# A minibinder on the helical face of a DinB-like protein

The target is a DinB-like domain-containing protein from an unclassified member of the Bacteroidota, and the sequence used may represent a single domain of it. Its site is a mostly helical surface, bordered by loops, that mixes aromatic, polar and charged side chains.

Target sequence: MMQLHFQTIILRDLQKLKDEINSYTNEATMWQPLPGTTNTGGNLALHLIGNLRHFIGAELGNSGYIREREAEFNSRNVPLATLNALLETCISEVTHAFYQLDPERMSAPFPKEIGGQTRETAFALLHLTGHLSYHLGQINYHRRYFNSQNS

The starting design is a 67-residue minibinder with three helices: SDFADEFYRRFAGWALAMIPYALARGYDAESVRRYLDEFLDDDPDPDPAARPLVERAMRLFEALARR

The predicted pose of the binder on its target:
Amino acid sequence: MMQLHFQTIILRDLQKLKDEINSYTNEATMWQPLPGTTNTGGNLALHLIGNLRHFIGAELGNSGYIREREAEFNSRNVPLATLNALLETCISEVTHAFYQLDPERMSAPFPKEIGGQTRETAFALLHLTGHLSYHLGQINYHRRYFNSQNS
Amino acid sequence: SDFADEFYRRFAGWALAMIPYALARGYDAESVRRYLDEFLDDDPDPDPAARPLVERAMRLFEALARR
């Protein structure tokens, strides 16, 4: 079943995100940009949380979450305990949304545009798996870079 | 050496998952390329490996679409 595959991938990668944010040897480096970049691991984590809470939690699961996208990129030094709590809420909202999702919705239009176009829900979910995995790879790089600086 | 190995594996795997979906939905190569270009263009800090992976995915898509 297609939606079970999306659920499995997204929840697995959200657990990996949890592992990544808790594996920084120096928590402060989570909020430092790599040389020549603008985004930090902490900001990318907030962005992934806000993205999935918006597109899955709110739009598919009717959670009522109201996204503040600008804050995802402008926040600094969010305590790790706060970040973990936000991530656990995201995991819960995503789990709830998939639990109640009607399988016939996969071919129906997604309520929000993806890349400026109306997409079917299956395409939107596939996009969101890619978006999560893409930035998770960037967070993995960011963490390993800064952890190597603390040797 | 470099820390991009997990990024490469993740993005390549996702791009390969896009191909059967796009073929089944009848998307043409231009539409798939435009989507992937927009996906990458939204990232201010792109990994240098990402664009070559898009090019490989597009070559595979085009080869399979001819069948």
């Amino acid at each position: 079943m297609m939606q079970l595959h999306f659920q499995t991938i997204i929840l697995r990668d959200l657990q990996k995100l949890k592992d990544e944010i808790n594996s920084y040897t120096n928590e402060a480096t989570m909020w430092q940009p790599l040389p020549g970049t603008t985004n930090t691991g902490g900001n990318l984590a907030l962005h992934l949380i806000g993205n999935l809470r918006h597109f899955i939690g709110a739009e598919l699961g009717n959670s009522g979450y109201i996204r503040e996208r600008e804050a995802e990129f402008n926040s600094r030094n969010v305590p790790l305990a706060t970040l973990n709590a936000l991530l656990e809420t995201c995991i819960s909202e995503v789990t709830h949304a998939f639990y109640q999702l009607d399988p016939e919705r996969m071919s129906a239009p997604f309520p929000k545009e993806i890349g400026g176009q109306t997409r079917e829900t299956a395409f939107a979910l596939l996009h969101l798996t890619g978006h999560l995995s893409y930035h998770l790879g960037q967070i993995n790089y960011h963490r390993r870079y800064f952890n190597s600086q603390n040797s | 050496s470099d820390f991009a190995d997990e990024f490469y594996r993740r993005f390549a795997g996702w791009a390969l998952a896009m191909i059967p979906y796009a073929l089944a939905r009848g998307y043409d190569a231009e539409s798939v390329r435009r989507y992937l270009d927009e996906f990458l263009d939204d990232d201010p800090d792109p990994d240098p490996a990402a664009r070559p992976l898009v090019e490989r995915a597009m070559r595979l898509f085009e080869a399979l679409a001819r069948r």

Every structure and outcome here comes from computation, and nothing has been measured. Each variant is built on the current lead, initially the starting design, and compared with it. Swaps are always in the binder, and residues numbered above 100 always belong to the target.

## Around Tyr134 and Tyr141

R10Y/L40M/D43Y alters the binder's first helix, second helix and following loop. Arg10 forms a salt bridge with the target's Asp13 and hydrogen-bonds to Ser133, Leu40 rests on Tyr134, and Asp43 hydrogen-bonds to Tyr134 and Gln138. The variant ranks far worse. No reliable binding arrangement emerges, so the loss of charged partners for these polar groups is only a plausible cause.

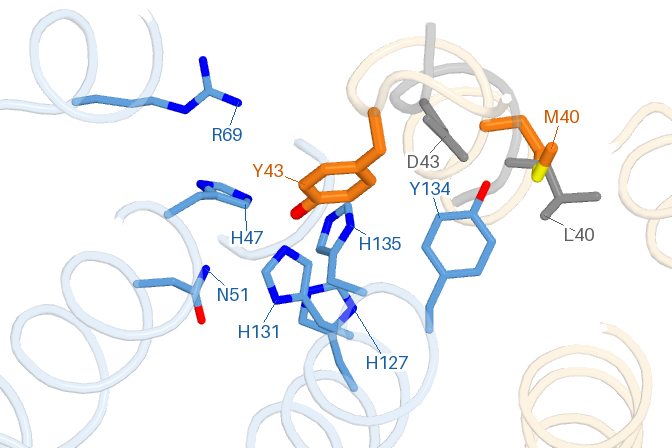
D43Y and L40M near the target's His131, Tyr134 and His135, with old side chains gray, new ones orange and target residues blue. The close-ups each come from a single predicted structure, whose polar contacts are dashed; the description keeps to bonds found in a majority of the models.

In A4V/Y27H/D45Y, the binder gives up Ala4 against Tyr141, Tyr27 against Phe123, and Asp45, which hydrogen-bonds to the target's Thr38–Asn39 loop. The calculation strongly disfavors it. Val4 still meets Tyr141, but His27 has no stable partner, and Tyr45 lies against the target's Asn39, Leu44 and Phe73. A bulky ring probably cannot replace the aspartate's hydrogen bonds, though the swaps are not separated.

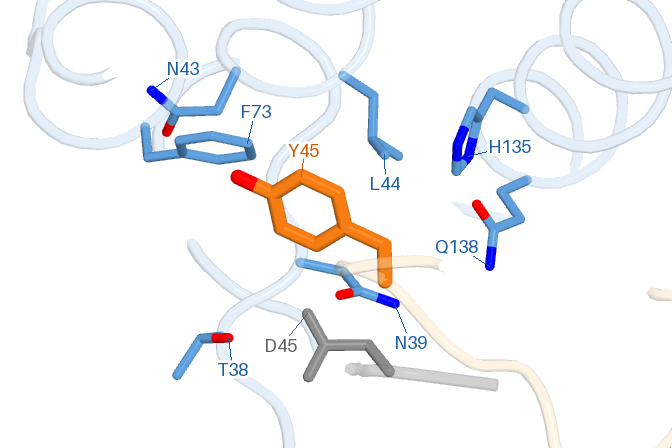
D45Y near the target's Thr38, Asn39, Leu44 and Phe73, with the old binder overlaid on the new pose.

F3E/F7Q/F39I replaces three binder phenylalanines: Phe3 against Tyr141, Arg144 and Tyr145; Phe7 over Tyr134, Gly137 and Gln138; and Phe39 across His127, Gly130, His131 and Tyr134. It ranks much worse. Ile39 keeps the same partners, whereas Glu3 retains only Tyr141 and Gln7 only Gly137, suggesting that these polar side chains cover the surface poorly.

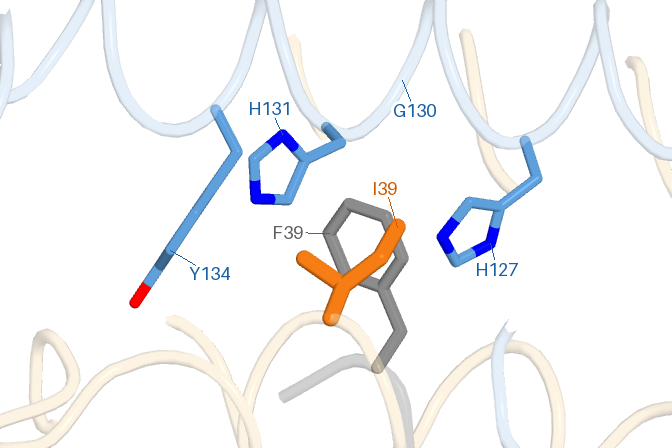
F39I beside the target's His127, Gly130, His131 and Tyr134.

A4Y/F11M changes two first-helix residues, Ala4 at Tyr141 and Phe11 at Tyr134. The ranking is essentially unchanged. Tyr4 stays on Tyr141, and Met11 touches both Ser133 and Tyr134, so these positions appear to have some latitude.

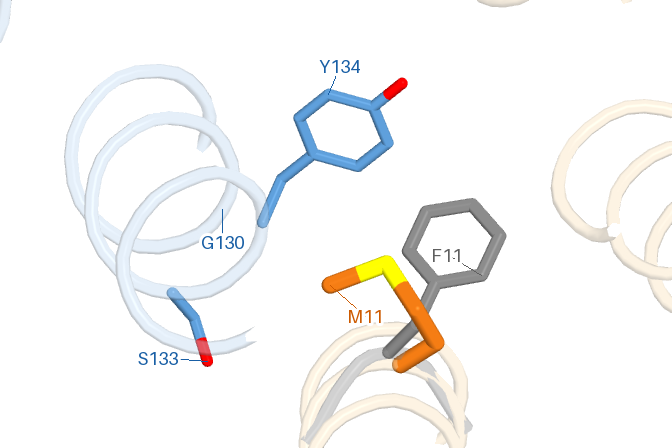
F11M beside the target's Ser133 and Tyr134.

A17L/D43G enlarges Ala17, a first-helix residue with no lasting contact, and removes the side chain with which Asp43 binds Tyr134 and Gln138. This variant is heavily disfavored. Leu17 reaches Leu126, but Gly43 merely grazes the target's Arg69 and Phe73. Glycine cannot supply the side-chain hydrogen bonds and may also loosen the loop.

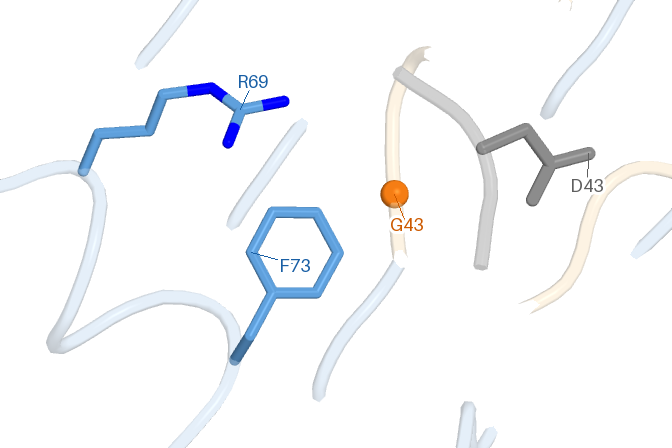
D43G near the target's Arg69 and Phe73, with the old binder overlaid on the new pose.

## The N-terminus and the loop after the second helix

S1M/D2P/A4M rebuilds the binder's N-terminus, where Ser1 and Asp2 have no stable contacts and Ala4 touches Tyr141. It is favored by the calculation and becomes the current lead. Met1 lies against the target's Leu34 and Tyr141, Pro2 meets Tyr145, and Met4 stays on Tyr141. Added nonpolar coverage of this patch is a likely reason, although no single swap can be credited.

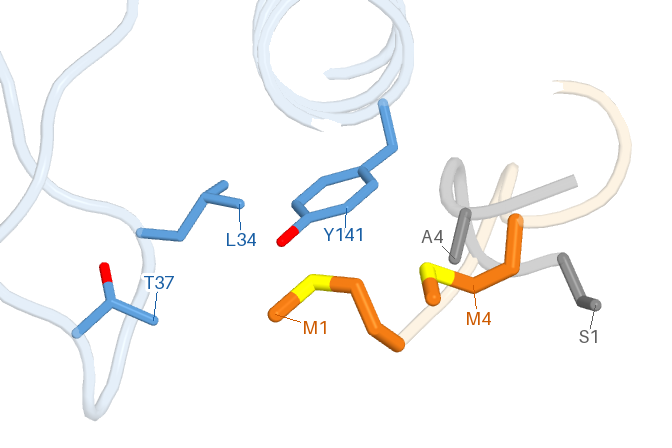
S1M and A4M near the target's Leu34, Thr37 and Tyr141, with the old binder overlaid on the new pose.

P46A/D47P shifts a proline along the binder's loop. Pro46 only brushes Tyr134, while Asp47 hydrogen-bonds to Tyr141 and, through its backbone, to Tyr134. The variant ranks better, and both swaps join the current lead. Ala46 remains peripheral and Pro47 rests on Tyr141 without those hydrogen bonds, while the binder's Phe11 and Met18 regain packing lost with the N-terminal swaps. The repositioned proline may set a more suitable loop shape.

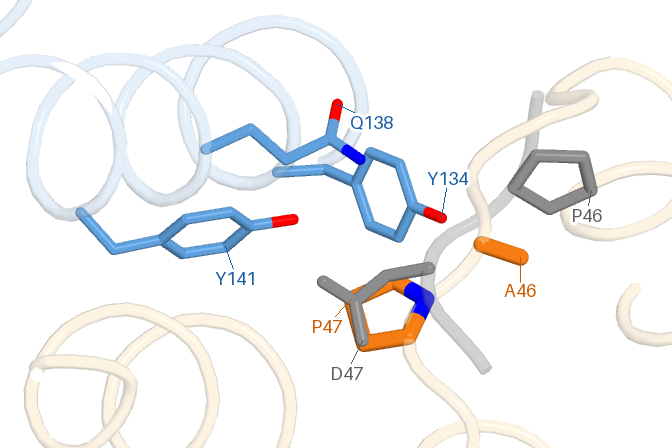
P46A and D47P near the target's Tyr134, Gln138 and Tyr141.

## The Tyr145 and Phe123 ends of the site

F3Y/R25K modifies Phe3, now against Tyr141, Arg144, Tyr145 and Ser148, and Arg25, the first helix's salt-bridge partner for Glu120. It ranks level with the current lead. Tyr3 adds a hydrogen bond to Ser148 and Lys25 keeps the salt bridge. The new bond may do little more than replace one to water.

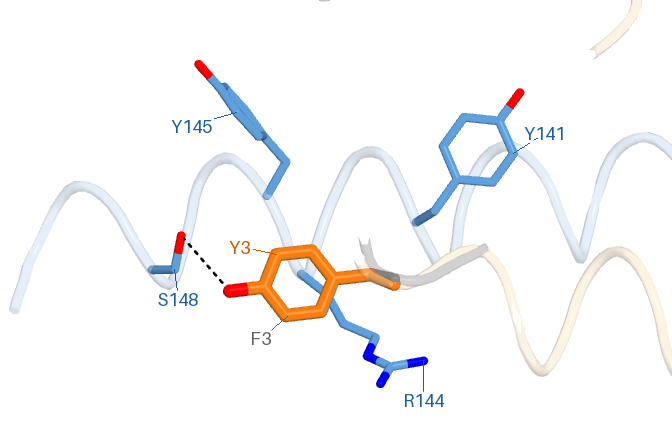
F3Y among the target's Tyr141, Arg144, Tyr145 and Ser148.

M18F/Y27M concerns Met18, on Phe123, Leu126 and His127, and Tyr27, which lies on Phe123 and hydrogen-bonds to Arg119. The calculation shows no clear preference. Phe18 keeps Phe123 and Leu126, and Met27 keeps Phe123, suggesting that nonpolar coverage matters more here than the bond to Arg119.

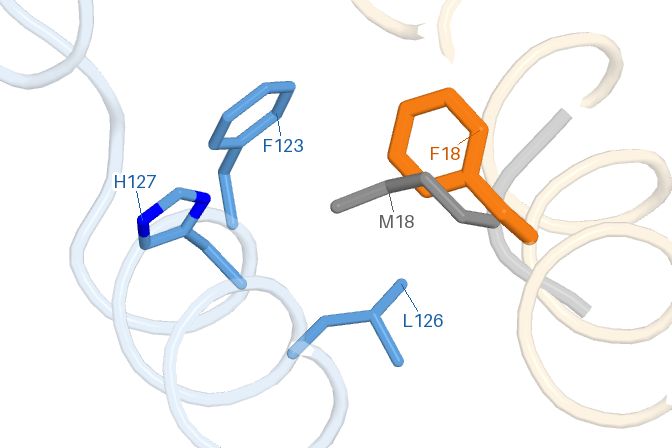
M18F beside the target's Phe123, Leu126 and His127.

F3Y/M18F/M58I combines swaps at the Tyr145 and Phe123 patches with one at Met58, a third-helix residue clear of the target. It ranks about the same. Tyr3 and Phe18 repeat their earlier contacts, and Ile58 adds none.

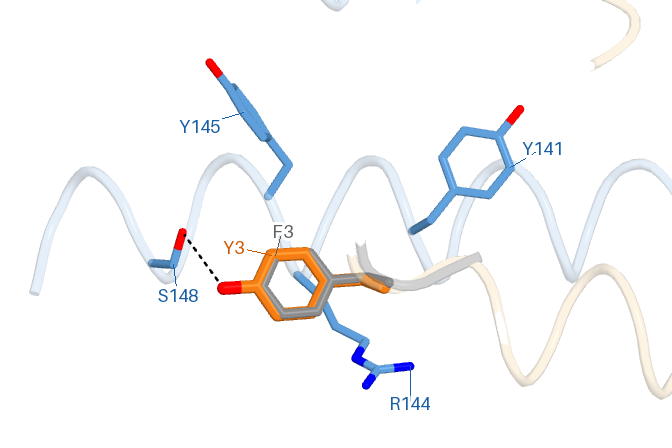
F3Y with the target's Tyr141, Arg144, Tyr145 and Ser148.

R25K/D28T changes the binder's partner for Glu120 and the nearby loop residue Asp28, which has no stable contact. The ranking holds steady. Lys25 again pairs with Glu120 and Thr28 stays free, so either positive side chain seems adequate at position 25.

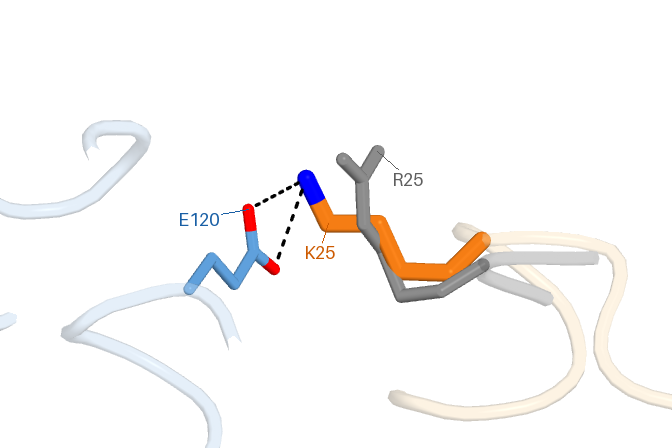
R25K opposite the target's Glu120.

## From Gly130 out to the edges

W14E/D43L replaces Trp14, which covers Gly130 from the first helix and hydrogen-bonds to the Leu126 backbone, along with Asp43 at Tyr134 and Gln138. It ranks far worse and yields no dependable model of the complex. Glutamate is probably a poor cover for the flat spot a glycine leaves, and leucine offers no side-chain hydrogen bonds. Either could be responsible.

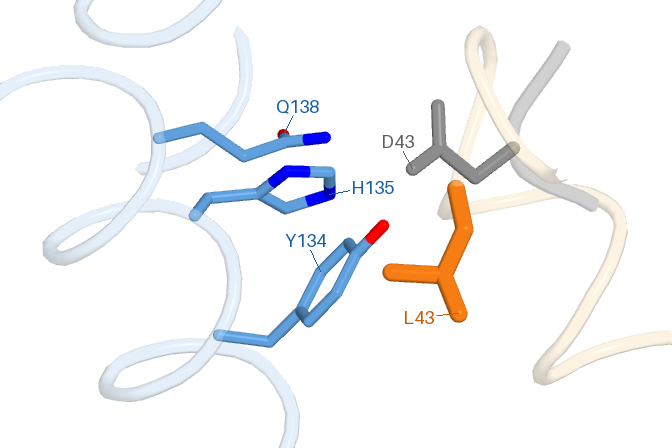
D43L near the target's Tyr134, His135 and Gln138.

F3Y/M18F pairs the swaps at Phe3, by Tyr145, and Met18, by Phe123, with nothing else changed. It is neither favored nor disfavored. Tyr3 bonds to Ser148 and Phe18 loses touch with His127, changes that apparently matter little.

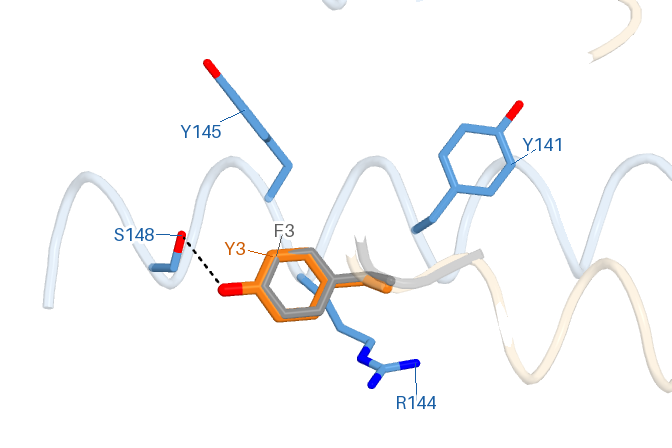
F3Y against the target's Tyr141, Arg144, Tyr145 and Ser148.

F3Y/E30R/D42E joins the same Phe3 swap to changes at Glu30 and Asp42, second-helix residues without stable target contacts. Its rank is comparable to the current lead's. Tyr3 again finds Ser148, while Arg30 and Glu42 remain unengaged, which may explain why even a charge reversal is tolerated.

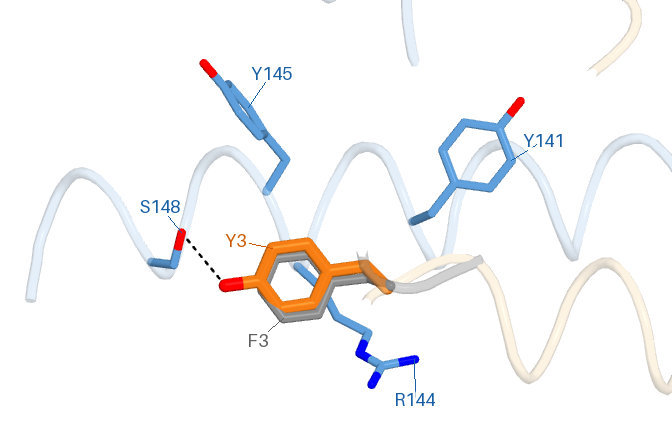
F3Y near the target's Tyr141, Arg144, Tyr145 and Ser148.

F3Y/Y27M alters the binder's rings at opposite edges, Phe3 by Tyr145 and Tyr27 by Arg119 and Phe123. The result is another tie. Tyr3 keeps its packing and Met27 stays on Phe123, so the Arg119 contact again looks dispensable.

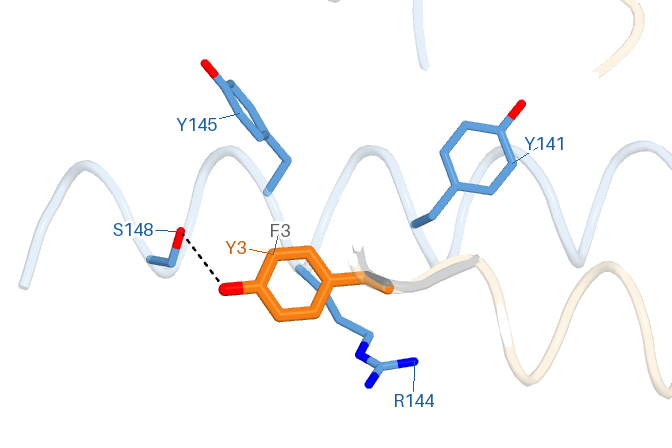
F3Y and the target's Tyr141, Arg144, Tyr145 and Ser148.

F3Y/A17L/M18F revisits Phe3 and Met18 at their aromatic patches, together with Ala17, now just within reach of Leu126. The ranking hardly moves. Tyr3 and Phe18 stay on their patches, and Leu17 only skims the target's Ile9 and Leu126. Its tolerance here points to D43G as the likelier liability in A17L/D43G.

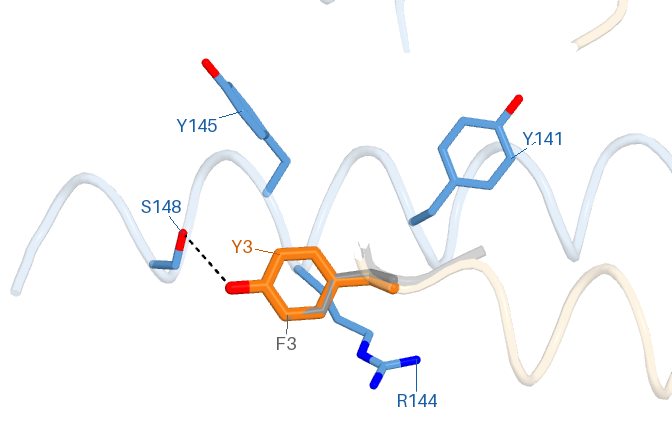
F3Y alongside the target's Tyr141, Arg144, Tyr145 and Ser148.

## The start of the first helix

E6I/F7M/R10L changes Glu6, which hydrogen-bonds to Asn140 despite sitting near the target's like-charged Glu20; Phe7, over Gly137 and its neighbors; and Arg10, partner of the target's Asp13 and Ser133. The calculation strongly disfavors it. Ile6 moves to Tyr141, Met7 leaves Gly137, and Leu10 touches Tyr134, while the binder's Phe3 loses Arg144 and Tyr145. The helix seems to slip once its ring and polar anchors are gone.

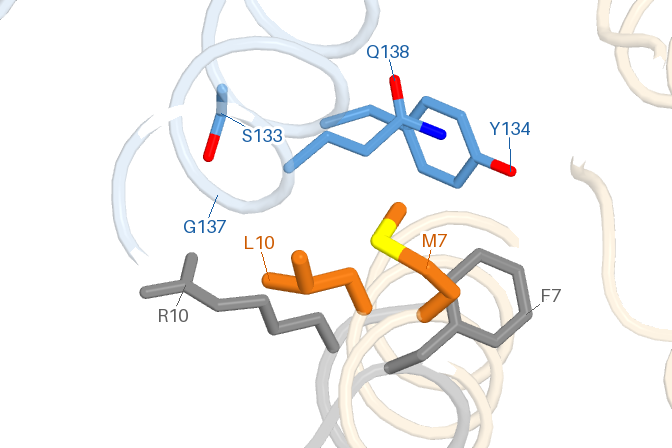
R10L and F7M near the target's Ser133, Tyr134, Gly137 and Gln138, with the old binder overlaid on the new pose.

D5P/Y27M/P52R replaces Asp5, salt-bridged to Arg144; Tyr27, at Arg119 and Phe123; and the non-contacting Pro52 in the third helix. It ranks much worse. Pro5 meets Tyr141, Met27 and Arg52 have no stable partners, and the binder's Phe3 loses Tyr141 and Arg144. Since Y27M is tolerated elsewhere, the lost salt bridge or a backbone change at position 5 or 52 is more suspect.

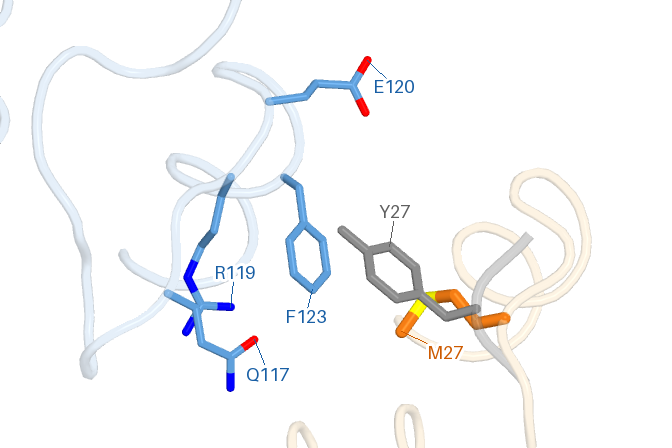
Y27M near the target's Arg119, Glu120 and Phe123.

E6D/F7T shortens both Glu6, at Asn140, and Phe7, over Gly137. The variant is strongly disfavored. Asp6 touches Tyr141 instead of Asn140, Thr7 hydrogen-bonds to the Gln138 backbone but leaves Gly137, and the binder's Phe3 again loses Arg144 and Tyr145. Keeping the charge at position 6 is not enough, which suggests that reach there, the ring at 7, or both are needed.

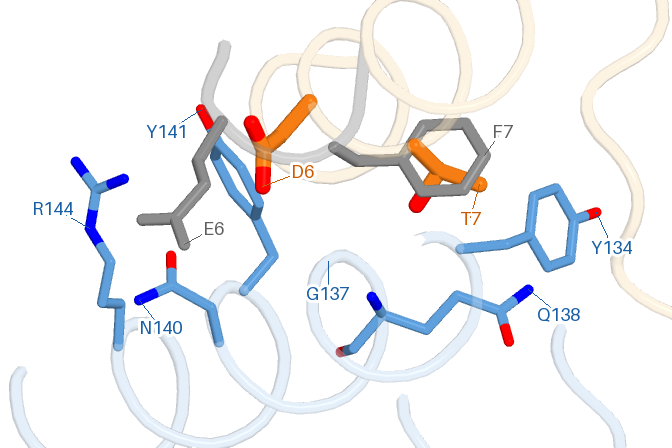
E6D and F7T near the target's Tyr134, Gly137, Gln138, Asn140 and Tyr141.

## What the target asks of a binder

The best design carries S1M/D2P/A4M and P46A/D47P. It ranks better than the start and has a confidently predicted interface.

Final sequence: MPFMDEFYRRFAGWALAMIPYALARGYDAESVRRYLDEFLDDDPDAPPAARPLVERAMRLFEALARR

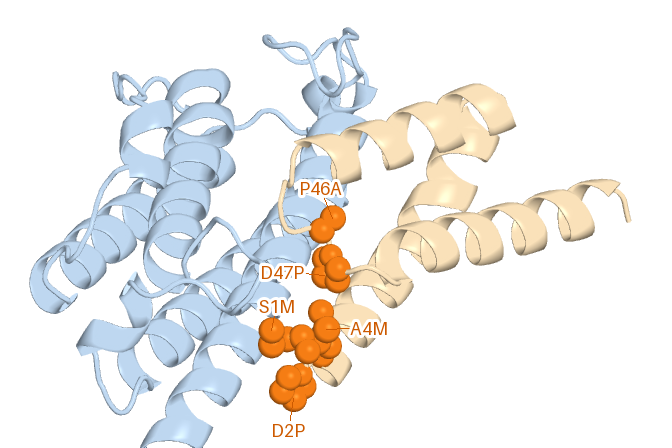
The final complex, with the target pale blue, the binder pale orange and side chains that differ from the start as orange spheres.

The predictions favor large nonpolar side chains along the target's helix from Phe123 to Tyr145. In the binder, that means Phe or Tyr at 3, Phe7 over Gly137 and Trp14 over Gly130, supported by Tyr21, Tyr35 and Phe39. Methionine or an aromatic ring serves at 11, 18 and 27. A nonpolar N-terminus and proline at 47 in place of 46 are also favored, each as a group of swaps.

Around this packing, the favored designs keep specific polar partners: Asp5 for Arg144, Glu6 for Asn140, Arg10 for the target's Asp13 and Ser133, Arg or Lys at 25 for Glu120, Asp43 for Tyr134 and Gln138, and Asp45 for the target's Thr38 loop. Although the evidence comes from combined swaps, the predictions argue against replacing the rings at 3, 7 and 14 with smaller or polar groups, or trading the polar anchors at 5, 6, 10, 43 and 45 for greasy or shorter side chains.